# Fitting a nanobody to a Martelella head-tail adaptor protein

The surface this nanobody covers on the head-tail adaptor protein from Martelella is a patch of β-strands and the N-terminal loop next to it. The strands present a tryptophan, several arginines and backbone groups available for hydrogen bonding, while the loop adds some hydrophobic side chains.

Target sequence: MQALDPGAFSVRLELLSPVSVSDGQGGAEISYSLVERLWARLEPVSIGFDEEANGSVVRVTHEIWMRARSDLAPGMRLRMGSRNFAINGWRDPDETGRYTVCRTEEVGL

Starting nanobody (VHH, 123 residues): QLQLQESGPGLVKPSETLSLTCTVSGGSVSDSDYAWGWIRQPPGKGLEWIGHIDDEGLADYNPSLENRVTISVDTSKNQFSLKLSSVTAADTAVYYCARQNYYDVNLGSSLVRGQGTLVTVSS

Modelled complex:
Amino acid sequence: MQALDPGAFSVRLELLSPVSVSDGQGGAEISYSLVERLWARLEPVSIGFDEEANGSVVRVTHEIWMRARSDLAPGMRLRMGSRNFAINGWRDPDETGRYTVCRTEEVGL
Amino acid sequence: QLQLQESGPGLVKPSETLSLTCTVSGGSVSDSDYAWGWIRQPPGKGLEWIGHIDDEGLADYNPSLENRVTISVDTSKNQFSLKLSSVTAADTAVYYCARQNYYDVNLGSSLVRGQGTLVTVSS
Repeated sequence: MQALDPGAFSVRLELLSPVSVSDGQGGAEISYSLVERLWARLEPVSIGFDEEANGSVVRVTHEIWMRARSDLAPGMRLRMGSRNFAINGWRDPDETGRYTVCRTEEVGL
Repeated sequence: QLQLQESGPGLVKPSETLSLTCTVSGGSVSDSDYAWGWIRQPPGKGLEWIGHIDDEGLADYNPSLENRVTISVDTSKNQFSLKLSSVTAADTAVYYCARQNYYDVNLGSSLVRGQGTLVTVSS
């Protein structure tokens, strides 16, 4: 049997937004609230690194393809079950306005 | 034991709507761990993903087909369906319904599909 067409967005992810929550001791912790569920494609990358505007380097473990969206912001994550992916950046991969590709690092490993 | 069975007309005229139903037994279309989808194989060509839908109605479709395709779920009959409008001879294919899970990025090993049904578009 031939493999399924690789154009499928076959993974359901949760887009999460960070929320500061009081820790009850005068400080705050970051927790995450659900923004939306979405269909996506996860593509693992061979060890990839991005340089942020401040000169620091972040690890990229996956590119995650989805339908285009305009509500992405720093600090958001994508979640697949128990797996979490910190969003390091995003782009329109073919400049058509149809897709967004997030560069992500899987965290909590 | 999960089984998927396609049903619908084997012959559809050009410009009409191809309509297929998948009946699920040994499982539930309401199962929140799975998506329910359609794939097809035109003669002599590879498999083409058409689209899928989850238990809450979140659907996604192949961009090449998205303006002509609708997938829906009937939980009372434990069925899901495909409608593909405005068909041409290029839509002649074996059509398969399928169950996929959300967390296996290597889809081929976890995909469960029916045995397929040939739909011919011909006047």

Every structure and binding outcome here is a computer prediction, not a measurement. Numbering runs sequentially along each chain and follows no antibody scheme. Each mutant is compared with the template, meaning the best design up to that point, which at first is the starting nanobody.

## CDR2 and CDR1 around target W39

L58I changes a CDR2 leucine that lies against target R37, L38 and W39 and hydrogen-bonds to W39 through its backbone. The mutant is predicted to bind more weakly, so the leucine stays. No reliable binding pose emerges, which leaves the new contacts unknown. Isoleucine is the same size as leucine but branches closer to the backbone, so shape may matter here as well as hydrophobicity.

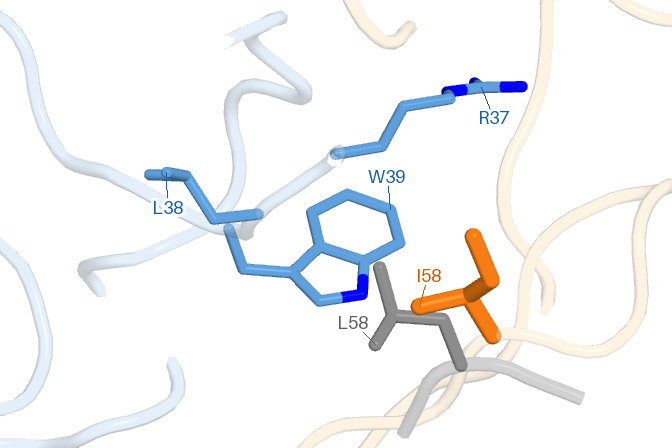
L58I beside target R37, L38 and W39, with the old side chain in gray, the new one in orange and the target's residues in blue. Only one of the repeated predictions is pictured each time, with dashes for its possible hydrogen bonds; the discussion ignores those that don't recur across predictions.

H52T replaces a CDR2 histidine that hydrogen-bonds to the backbone of target F9 and rests against S10 and W39. A weaker binder is expected, and the change is dropped. The mutant cannot be placed on the target with confidence. Threonine can form hydrogen bonds too, but it is probably too short to cover the same ground as the histidine ring.

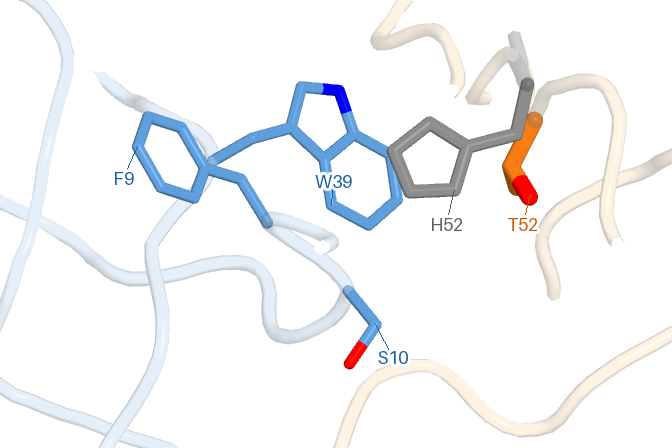
H52T with target F9, S10 and W39.

H52W puts a larger ring where the histidine meets target F9, S10 and W39. This mutant is also predicted to bind more weakly than the template, and its pose is uncertain. Tryptophan retains a ring NH, but its extra bulk may keep that group from lining up with the target backbone.

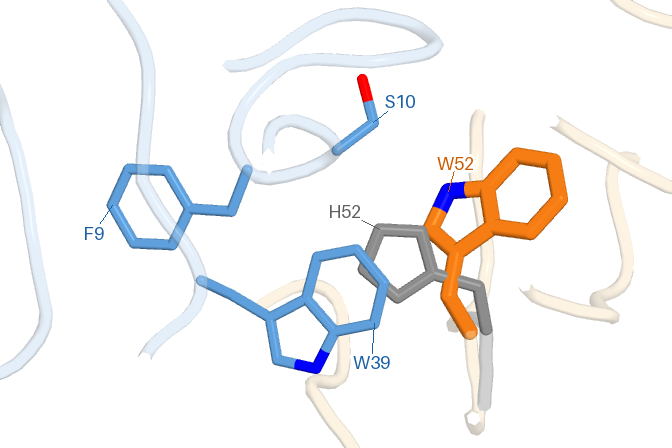
H52W next to target F9, S10 and W39.

L58Q offers target R37, L38 and W39 a polar amide in place of the leucine. The prediction is for weaker binding, and the template is unchanged. There is no dependable structure to inspect, but glutamine is plausibly a poorer partner for the nonpolar parts of these residues, and its amide is costly to pull out of water.

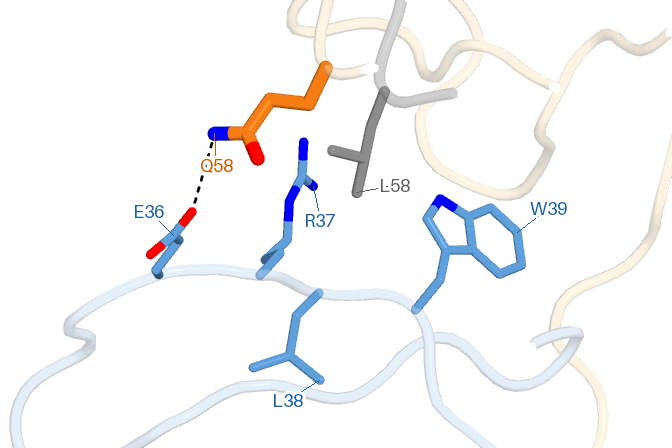
L58Q alongside target E36, R37, L38 and W39.

A35L enlarges a CDR1 alanine whose methyl group sits against target W39. The mutant is expected to be a weaker binder, so alanine is kept. The modelled complex is too uncertain to show where the leucine goes. If a methyl group already reaches the tryptophan, a longer side chain may simply push the two proteins apart.

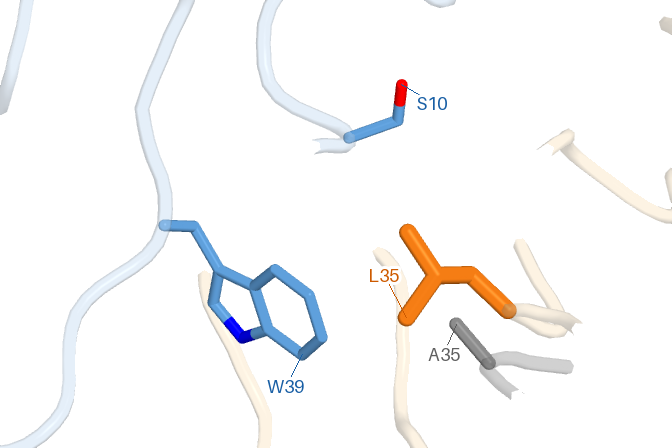
A35L near target S10 and W39.

L58Y brings an aromatic ring to the leucine's place against target R37, L38 and W39. It is predicted to bind more weakly and is not carried forward. With no trustworthy pose, the reason is a guess: a long, rigid ring may not fit a spot that suits leucine.

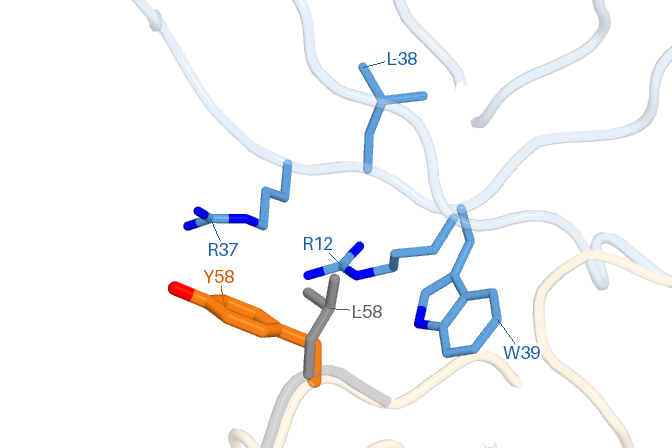
L58Y in the starting nanobody, with target R12, R37, L38 and W39.

## CDR3 and the target's N-terminal segment

Q100I swaps a CDR3 glutamine that only grazes target S10 for a hydrophobic residue. The mutant is predicted to bind more tightly and becomes the template. The isoleucine makes hardly any contact with S10 either, and the gains appear elsewhere: binder Y103 now meets target M80, and binder L111 meets target M1. The effect may therefore be indirect, through a shift in how CDR3 sits.

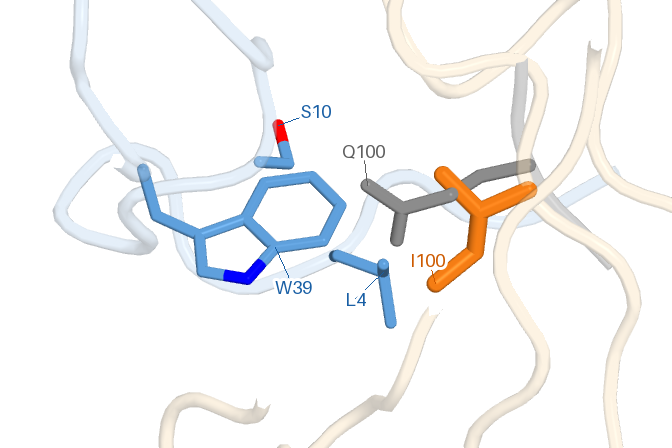
Q100I with target L4, S10 and W39.

L107P, made on the Q100I template, replaces a CDR3 leucine that leans on target L4 and S10. This is expected to be a much stronger binder, and the template becomes Q100I/L107P.

The proline itself only brushes target S10. Binder E56 gains a salt bridge to target R12 as binder D55 loses its own, and the contacts of binder I39 with target L4 and binder L111 with target M1 disappear. These contacts do not explain so large a gain. One possibility is that proline, by restricting the backbone, holds CDR3 in a shape suited to binding.

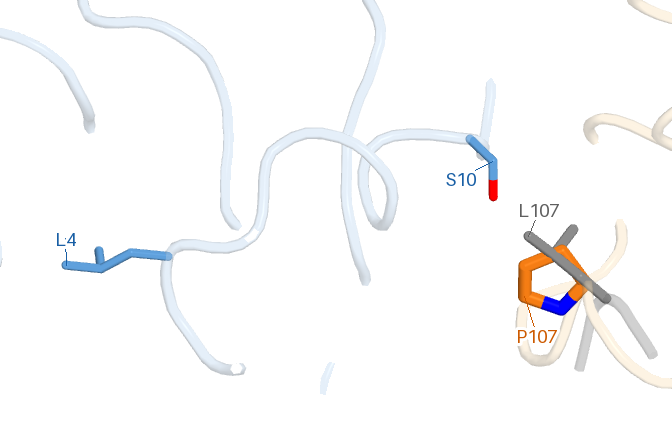
L107P beside target L4 and S10.

## Positions near target S10, R12 and W39

A59W puts a large aromatic group on a CDR2 position where alanine has only marginal contact with target W39. Predicted binding is about the same, and the template keeps its alanine. The tryptophan engages W39 no more than the alanine does. This side chain probably points away from the interface, where added bulk neither helps nor interferes.

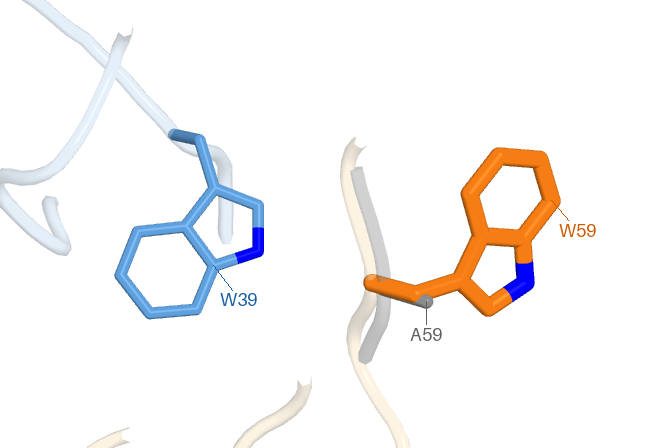
A59W and target W39.

I100Q restores the original glutamine, now with P107 present, in place of an isoleucine that just skims target S10. The mutant is expected to bind about as tightly as the template, which retains I100. The glutamine makes only glancing contact with target L4 and S10. Isoleucine's earlier advantage thus seems to depend on the rest of the loop, perhaps because the proline now does a similar job of shaping it.

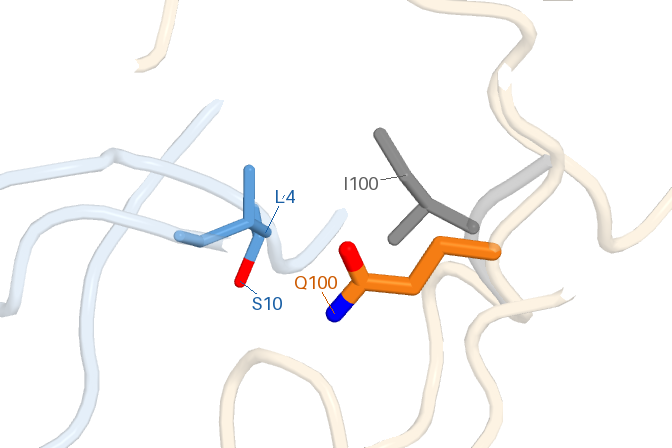
I100Q near target L4 and S10.

H52V places a small hydrophobic residue where histidine bonds to the target F9 backbone and touches S10 and W39. Binding is predicted to be far weaker, so the histidine stays.

Valine keeps the W39 contact but loses both the hydrogen bond and the packing against S10. Nearby, binder E56 gives up its salt bridge to target R12 and its packing against R37, while binder D55 regains a bridge to R12. Taken with the threonine and tryptophan mutants, this suggests that the site needs a hydrogen-bonding group on a side chain of histidine's size and shape.

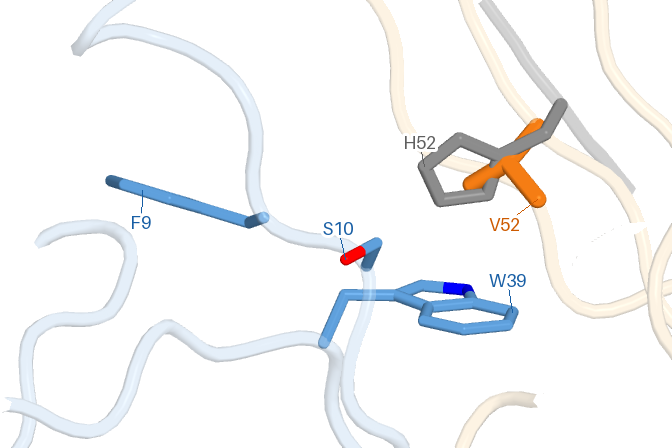
H52V with target F9, S10 and W39.

D54E lengthens a CDR2 aspartate that forms a salt bridge with target R12 and lies against W39. Although the charge is preserved, the mutant is expected to be a much weaker binder and is set aside. It yields no convincing pose of its own. The extra methylene may carry the carboxylate past its best position by the arginine, or crowd the tryptophan.

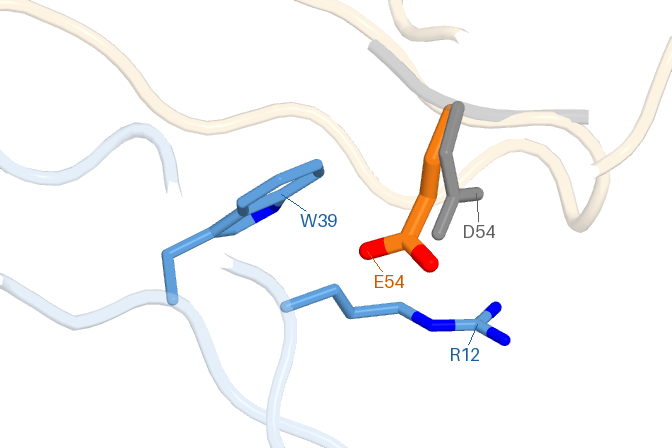
D54E laid onto the template's pose, with target R12 and W39.

I100K introduces a positive charge where the CDR3 isoleucine scarcely reaches target S10. The mutant is predicted to bind more weakly, and I100 remains.

The lysine does settle against S10, binder E66 gains a salt bridge to target R67, and binder V105 moves from target L42 to V11. However, binder H52 loses its hydrogen bond to the target F9 backbone, and binder P63 comes away from target R67. Since both isoleucine and glutamine are tolerated, it may be lysine's length or charge that disturbs the neighbouring contacts.

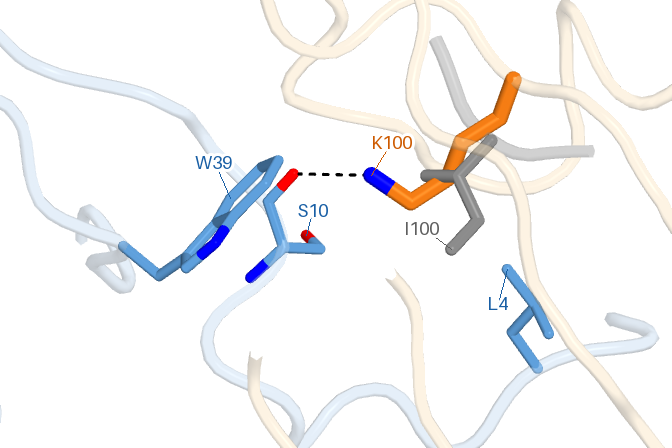
I100K beside target L4, S10 and W39.

Y102V shrinks a CDR3 tyrosine that lies against target R12 and W39 and hydrogen-bonds to R12, both through its side chain and backbone to backbone. Tighter binding is predicted, and the change joins Q100I/L107P in the template.

Valine preserves the backbone bond and still touches both target residues. The side-chain hydrogen bond goes, as do the salt bridge from binder E56 to target R12 and the contact of binder Y103 with target G81. In exchange, the backbone of binder S32 bonds to target R12, binder D54 gains a bridge to target R37, and binder I39 meets target L4 again. A likely reading is that valine, which favors an extended backbone, supports the pairing with R12 while leaving its neighbours more room.

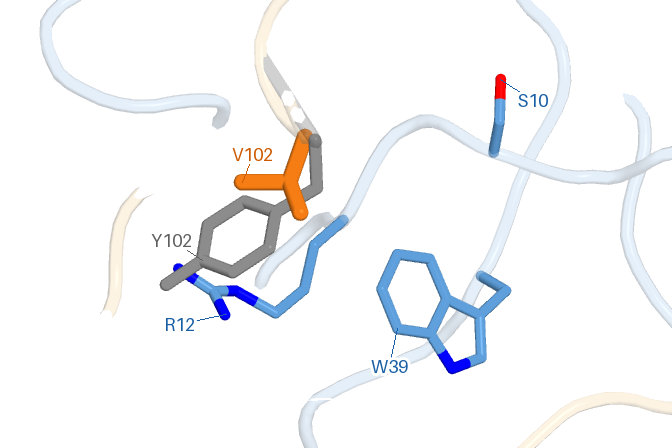
Y102V with target S10, R12 and W39.

L58Y is now made on the Q100I/Y102V/L107P template, where the leucine contacts target R12 as well as R37, L38 and W39 and keeps its backbone bond to W39. The mutant is predicted to bind far more weakly, so leucine is retained.

The tyrosine makes only faint contact with target R12 and W39, and the backbone bond is gone. The contacts gained with Y102V, from binder S32, D54 and I39, also vanish. The ring probably cannot fit and displaces this part of the nanobody, which agrees with the earlier hints that the site selects for leucine's shape.

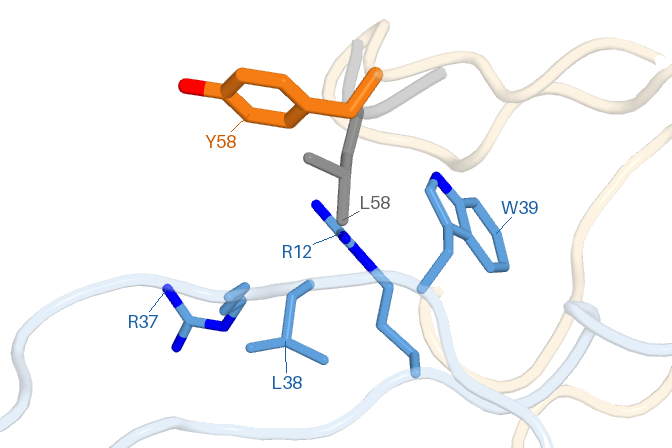
L58Y in the Q100I/Y102V/L107P template, with target R12, R37, L38 and W39.

A35Y replaces the CDR1 methyl group resting on target W39 with a tyrosine side chain. A much weaker binder is expected, and the template stands. No credible pose is available to show new contacts. As with leucine at this position, the simplest inference is that there is too little room beside the tryptophan.

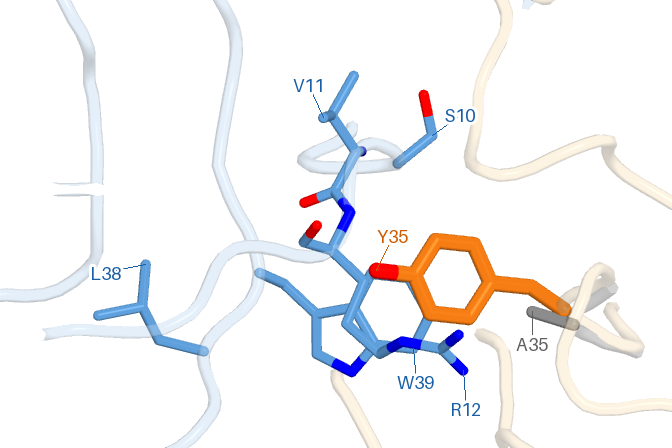
A35Y laid onto the template's pose, with target S10, V11, R12, L38 and W39.

## The whole interface

The best design in the series is Q100I/Y102V/L107P. It is predicted to bind far more tightly than the starting nanobody, and its interface is modelled with confidence.

Its sequence: QLQLQESGPGLVKPSETLSLTCTVSGGSVSDSDYAWGWIRQPPGKGLEWIGHIDDEGLADYNPSLENRVTISVDTSKNQFSLKLSSVTAADTAVYYCARINVYDVNPGSSLVRGQGTLVTVSS

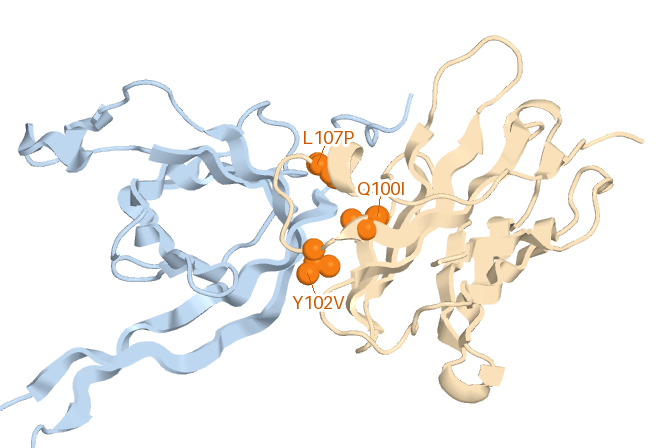
The final complex, with the target in pale blue, the binder in pale orange and the side chains changed by Q100I/Y102V/L107P as orange spheres.

The predictions favor a close fit around target W39, which binder A35, H52, D54, L58, D60 and V102 all touch. Binder position 35 does best small, 52 as a histidine that reaches the target F9 backbone, and 58 as a leucine with its backbone bonded to W39. The target's arginines are met by acidic CDR2 residues: binder D54 and D55 pair with R12, D54 and E56 with R37, and D60 with R67. Of these acids only D54 is varied, and the shorter aspartate is strongly preferred.

All the predicted gains come from CDR3. Valine at 102 keeps the backbone pairing with target R12, and proline at 107 gives the largest improvement. At 100, isoleucine and glutamine do about equally well in the Y102/P107 background. In the final model, binder I100 and P107 join I39 and L111 around target L4, while binder Y103 and V105 cover target M80.

The predictions argue against bulk at binder position 35, lysine at 100, and replacing H52, D54 or L58, even with a close relative such as glutamate for aspartate or isoleucine for leucine.